# Side-chain swaps in a nanobody against FliS

The starting design is a nanobody modelled against the helices of FliS, a flagellar secretion chaperone from Alphaproteobacteria.

Target sequence: MHMQAVKSYQKTSNQDFIQSASPEQVVHFLLSQLKSELNKLNSCIQNKDMSGKADSMTKVLMNIHVLGTSLDFEKGGVIATNLFQLYEHIRLVSIKASQENNHDILKSALTVASEIEDAWKSLIELSK

Starting nanobody: EVQLVESGGGLVQAGGSLRLSCVASGIIFSGDLMAWYRQPPGNERDWVATIIGDVTIYADSVKGRFTVSRDNAKNTLYLQMNSLEPEDTATYYCWDEKRNIWGQGTLVTVSS

Numbering is sequential along each chain, not by an antibody scheme. All structures and binding changes here come from a computer model's assessment of predicted interfaces, not from measurement.

The nanobody's CDR1 and CDR2 loops lie against the target's Asn82, Gln85, Leu86, His89 and Val112, while CDR3 gathers around the target's Lys96. The nanobody's framework covers target residues Ile105, Ser108 and Thr111 and forms salt bridges with Lys107 and Glu115.

Each trial makes one swap in the baseline, the best design so far.

## Trial 1: valine 55 to isoleucine

Problem: What does changing valine 55 to isoleucine do in CDR2?

Solution: The swap is computed to be unfavorable. Valine rests on the target's Asn82, Gln85 and Leu86. Isoleucine loses Leu86, and the binder's Ile52 slips off the target's Gln85. The extra carbon may disturb how the loop sits. The baseline stays.

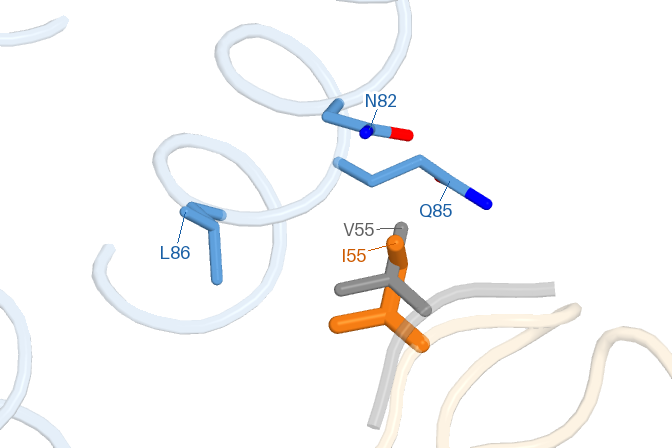
Valine 55 (gray) to isoleucine (orange), with the target's Asn82, Gln85 and Leu86 (blue). Here and below, any dashes link polar atoms that lie close in one sampled model; some don't hold up in repeat predictions, and the text doesn't count them.

## Trial 2: valine 55 to arginine

Problem: How does valine 55 to arginine fare?

Solution: It is computed to be strongly unfavorable and is dropped. No reliable binding arrangement emerges. A long, charged side chain probably fits poorly where compact valine meets the target's Asn82, Gln85 and Leu86.

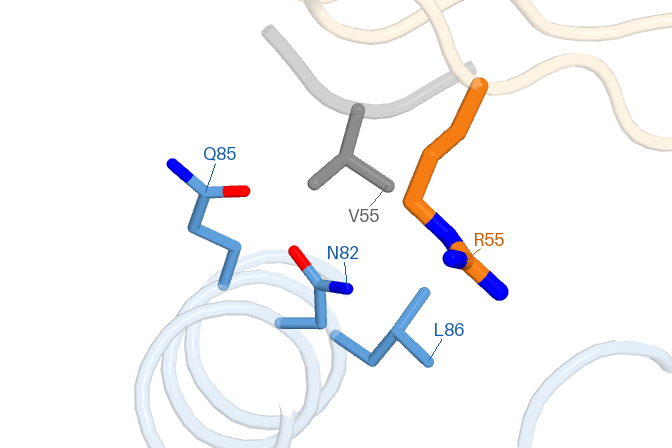
Valine 55 to arginine, beside the target's Asn82, Gln85 and Leu86.

## Trial 3: isoleucine 57 to valine

Problem: Also in CDR2, what follows from isoleucine 57 to valine?

Solution: This swap is computed to be favorable and joins the baseline. Isoleucine touches the target's Leu86, His89 and Val112, but valine reaches only Val112. The binder's Tyr37 also loses its hydrogen bond to the target's Ile105 backbone, and its Glu44 and Arg45 lose their links to the target's Lys107. A smaller side chain may let the loop settle, but these losses do not explain the gain.

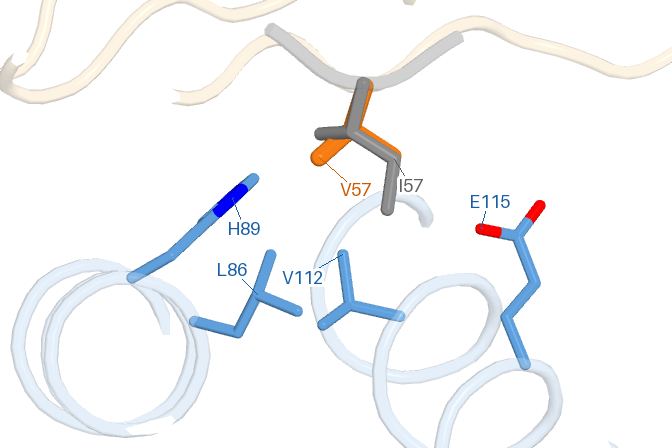
Isoleucine 57 to valine, with the target's Leu86, His89, Val112 and Glu115.

## Trial 4: glutamate 97 to tyrosine

Problem: What happens in CDR3 on changing glutamate 97 to tyrosine?

Solution: The result is computed to be highly unfavorable, so glutamate stays. It lies against the target's Leu92 and Lys96, holding the lysine through a salt bridge and a backbone hydrogen bond. Neutral tyrosine cannot supply the charge, a likely reason the predicted complex becomes uncertain.

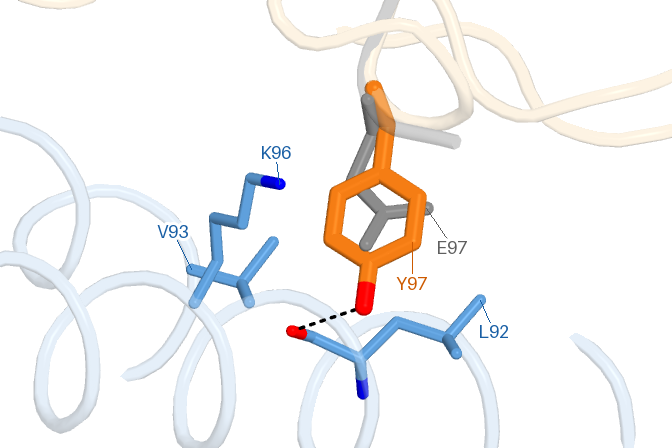
Glutamate 97 to tyrosine, near the target's Leu92, Val93 and Lys96.

## Trial 5: valine 55 to tryptophan

Problem: Back in CDR2, what is the effect of valine 55 to tryptophan?

Solution: Tryptophan is computed to be very unfavorable and is discarded. The model cannot place this variant with confidence. Like isoleucine and arginine, it is larger than valine, suggesting limited room beside the target's Asn82 and Gln85.

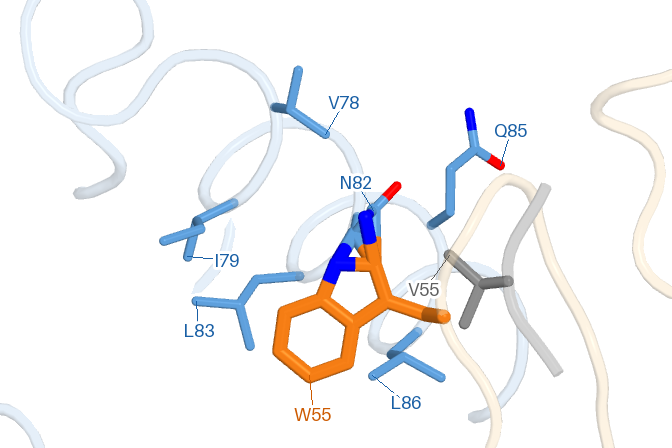
Valine 55 to tryptophan, among target residues including Asn82, Gln85 and Leu86.

## Trial 6: isoleucine 52 to valine

Problem: How does CDR2 respond to isoleucine 52 to valine?

Solution: The change is computed to be strongly unfavorable, and the baseline stands. In that baseline, Ile52 spans the target's Gln85, Glu88 and His89. Valine leaves the binding arrangement in doubt, perhaps because it cannot fill the same space.

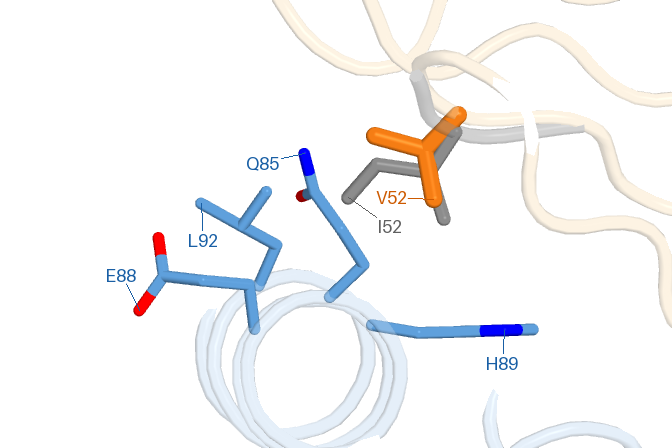
Isoleucine 52 to valine, overlaid on the baseline pose with the target's Gln85, Glu88, His89 and Leu92.

## Trial 7: isoleucine 52 to threonine

Problem: What about isoleucine 52 to threonine?

Solution: Threonine is also computed to be highly unfavorable and is not kept. Its hydroxyl could in principle bond to the target's Gln85 or Glu88, yet no dependable complex appears. Like valine, it may be too short to reproduce isoleucine's fit.

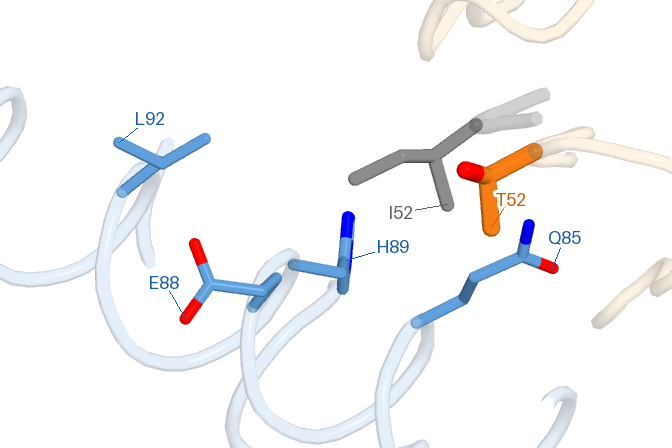
Isoleucine 52 to threonine, facing the target's Gln85, Glu88, His89 and Leu92.

## Trial 8: asparagine 100 to leucine

Problem: In CDR3, what comes of asparagine 100 to leucine?

Solution: Leucine is computed to be very unfavorable, so asparagine remains. The binder's Asn100 leans on the target's Lys96 and hydrogen bonds to the target's Glu100. Leucine is similar in size but lacks the amide, which may explain why its complex cannot be reliably predicted.

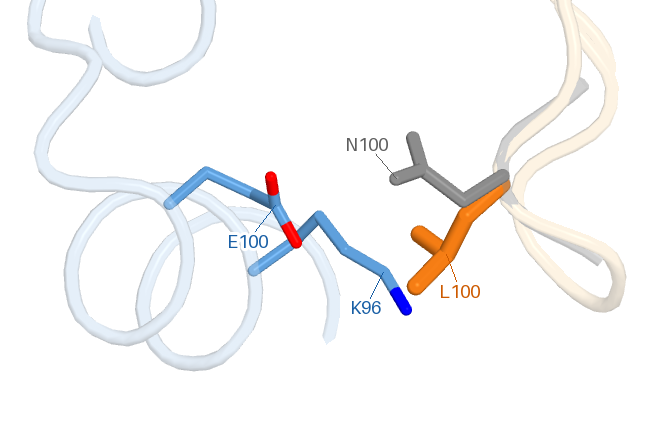
Asparagine 100 to leucine, overlaid on the baseline pose with the target's Lys96 and Glu100.

## Trial 9: glutamate 97 to valine

Problem: How does glutamate 97 to valine compare with the baseline?

Solution: It is computed to be strongly unfavorable and is set aside. Small valine, like large tyrosine, gives no trustworthy placement. Both remove the negative charge facing the target's Lys96, pointing to the salt bridge as the likely requirement.

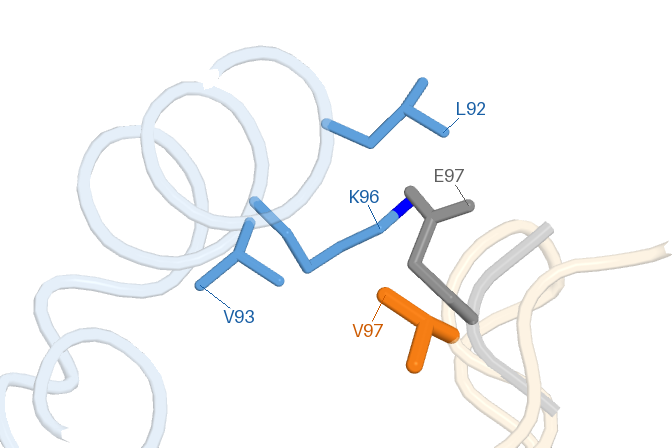
Glutamate 97 to valine, overlaid on the baseline pose with the target's Leu92, Val93 and Lys96.

## Trial 10: leucine 33 to phenylalanine

Problem: What does leucine 33 to phenylalanine do in CDR1?

Solution: The swap is computed to be highly unfavorable, leaving the baseline unchanged. Leucine nestles against the target's His89 and Leu92, whereas phenylalanine yields no convincing interface. Both are hydrophobic, so the ring's bulk or rigidity may be the obstacle.

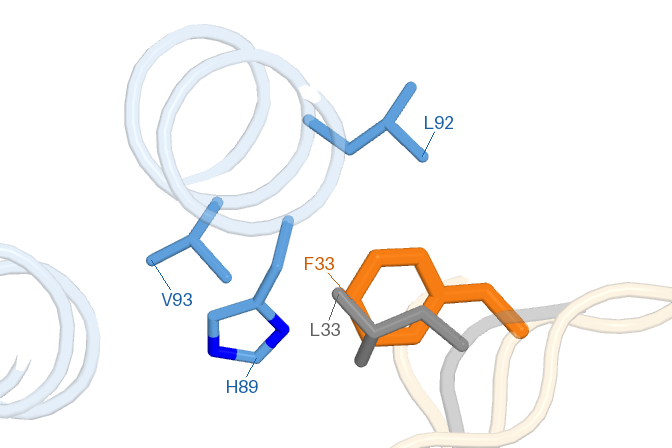
Leucine 33 to phenylalanine, beside the target's His89, Leu92 and Val93.

## Trial 11: isoleucine 52 to proline

Problem: What results from isoleucine 52 to proline in CDR2?

Solution: Proline is computed to be very unfavorable and is dropped. The nanobody's position becomes uncertain. Proline probably cannot match isoleucine's reach toward the target's Gln85, Glu88 and His89, and it also constrains the backbone.

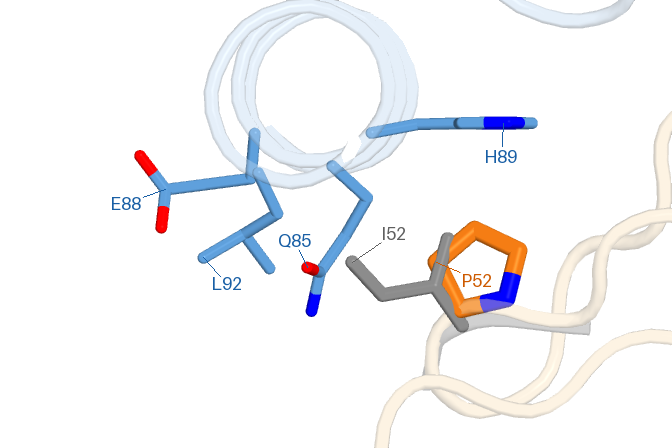
Isoleucine 52 to proline, overlaid on the baseline pose with the target's Gln85, Glu88, His89 and Leu92.

## Trial 12: isoleucine 52 to lysine

Problem: How does isoleucine 52 to lysine turn out?

Solution: This too is computed to be strongly unfavorable, so isoleucine stays. Lysine could conceivably pair with the target's Glu88, but no reliable complex forms in the model. With shorter and longer replacements both losing, the site seems to prefer isoleucine's particular branched, nonpolar shape.

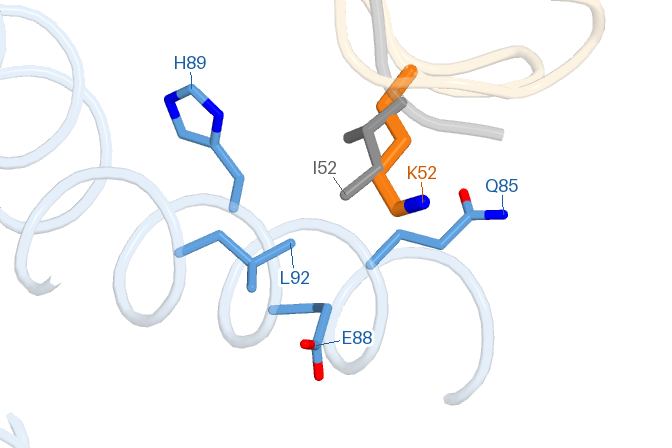
Isoleucine 52 to lysine, near the target's Gln85, Glu88, His89 and Leu92.

## Trial 13: glycine 53 to asparagine

Problem: Next door in CDR2, what is the effect of glycine 53 to asparagine?

Solution: Asparagine is computed to be favorable and is carried forward with Val57. Glycine only grazes the target's Gln85, while asparagine rests against it and forms a hydrogen bond, as paired amides readily do. The binder's Tyr37 regains its bond to the target's Ile105, and its Glu44 and Arg45 reconnect with the target's Lys107. These gains plausibly outweigh the binder's Ile52 losing touch with the target's Glu88 and His89.

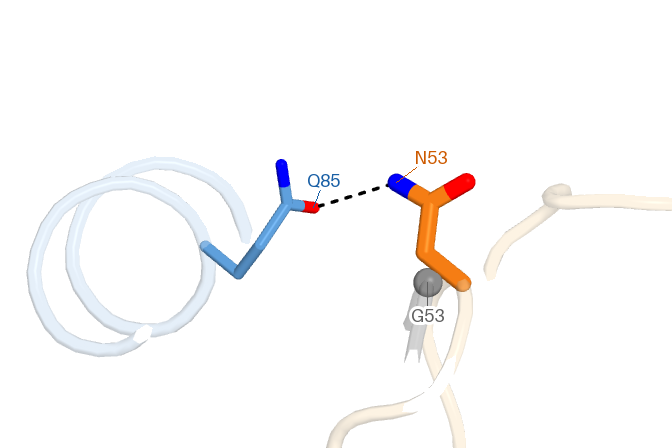
Glycine 53 to asparagine, with the target's Gln85.

## Trial 14: tryptophan 95 to phenylalanine

Problem: How does tryptophan 95 to phenylalanine fare in CDR3?

Solution: The change is computed to be highly unfavorable and is discarded. Tryptophan lies across the target's Lys96 and Ile105. Phenylalanine leaves the interface uncertain, perhaps because its smaller ring cannot cover both.

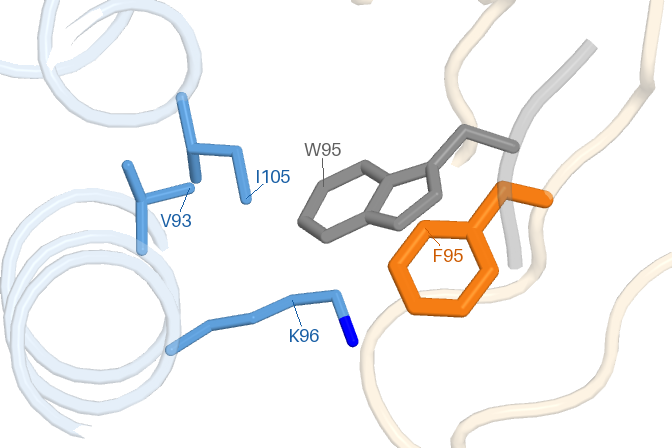
Tryptophan 95 to phenylalanine, beside the target's Val93, Lys96 and Ile105.

## Trial 15: valine 55 to isoleucine

Problem: With Val57 and Asn53 in the baseline, what does valine 55 to isoleucine do?

Solution: It is computed to be strongly unfavorable, more so than in trial 1, and valine stays. Valine now touches the target's Asn82 and Gln85, while isoleucine gives no dependable arrangement. The altered loop may have even less room for extra bulk.

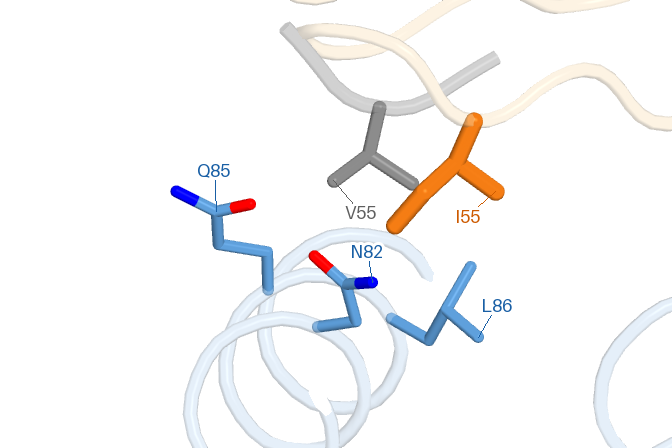
Valine 55 to isoleucine, with the target's Asn82, Gln85 and Leu86.

## Trial 16: lysine 98 to arginine

Problem: In CDR3, what follows from lysine 98 to arginine?

Solution: Arginine is computed to be favorable and enters the baseline. Both side chains are positive, and each merely brushes the target's Lys96. Elsewhere, the binder's Ile52 regains contact with the target's Glu88. The benefit may be indirect, since the contacts at position 98 do not explain it.

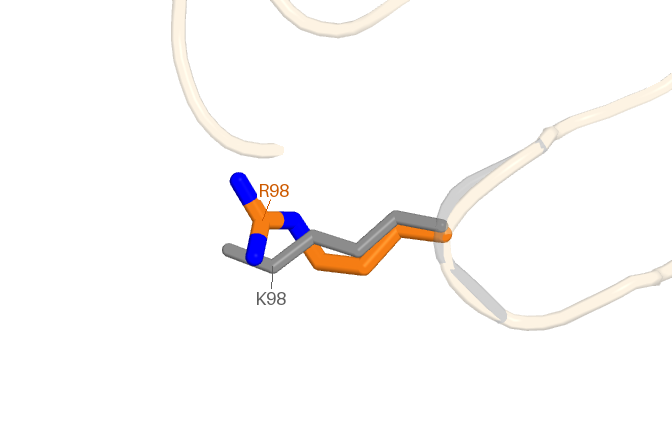
Lysine 98 to arginine, with no target residue close enough to be drawn.

## What this target wants from a binder

The best design combines isoleucine 57 to valine, glycine 53 to asparagine and lysine 98 to arginine. It is computed to be far more favorable than the start, with a confidently predicted interface.

Final nanobody: EVQLVESGGGLVQAGGSLRLSCVASGIIFSGDLMAWYRQPPGNERDWVATIINDVTVYADSVKGRFTVSRDNAKNTLYLQMNSLEPEDTATYYCWDERRNIWGQGTLVTVSS

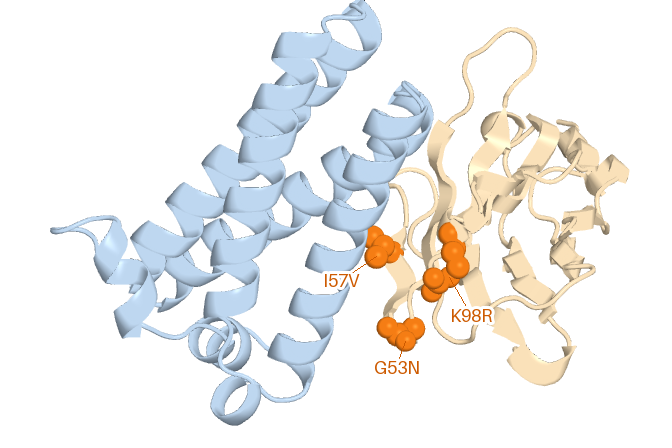
The final complex, with the target pale blue, the binder pale orange and the changed side chains as orange spheres.

In CDR1 and CDR2, the predictions favor closely fitted nonpolar side chains: Leu33 against the target's His89 and Leu92, Ile52 against its Glu88, Val55 against its Asn82 and Gln85, and Val57 against its Val112. They also favor an amide at binder position 53 to bond with the target's Gln85.

In CDR3, they favor Trp95's broad ring over the target's Lys96 and Ile105, Glu97's negative charge opposite that lysine, and Asn100's amide facing the target's Glu100. Arginine is preferred to lysine at binder position 98, for unclear reasons.

The framework adds packing from Trp47 and salt bridges from Glu44 and Asp46 to the target's Lys107 and from Lys63 to its Glu115, though no trial tests these positions.

The predictions argue against enlarging binder positions 33 or 55, reshaping 52, shrinking 95, removing the charge at 97 or making 100 nonpolar.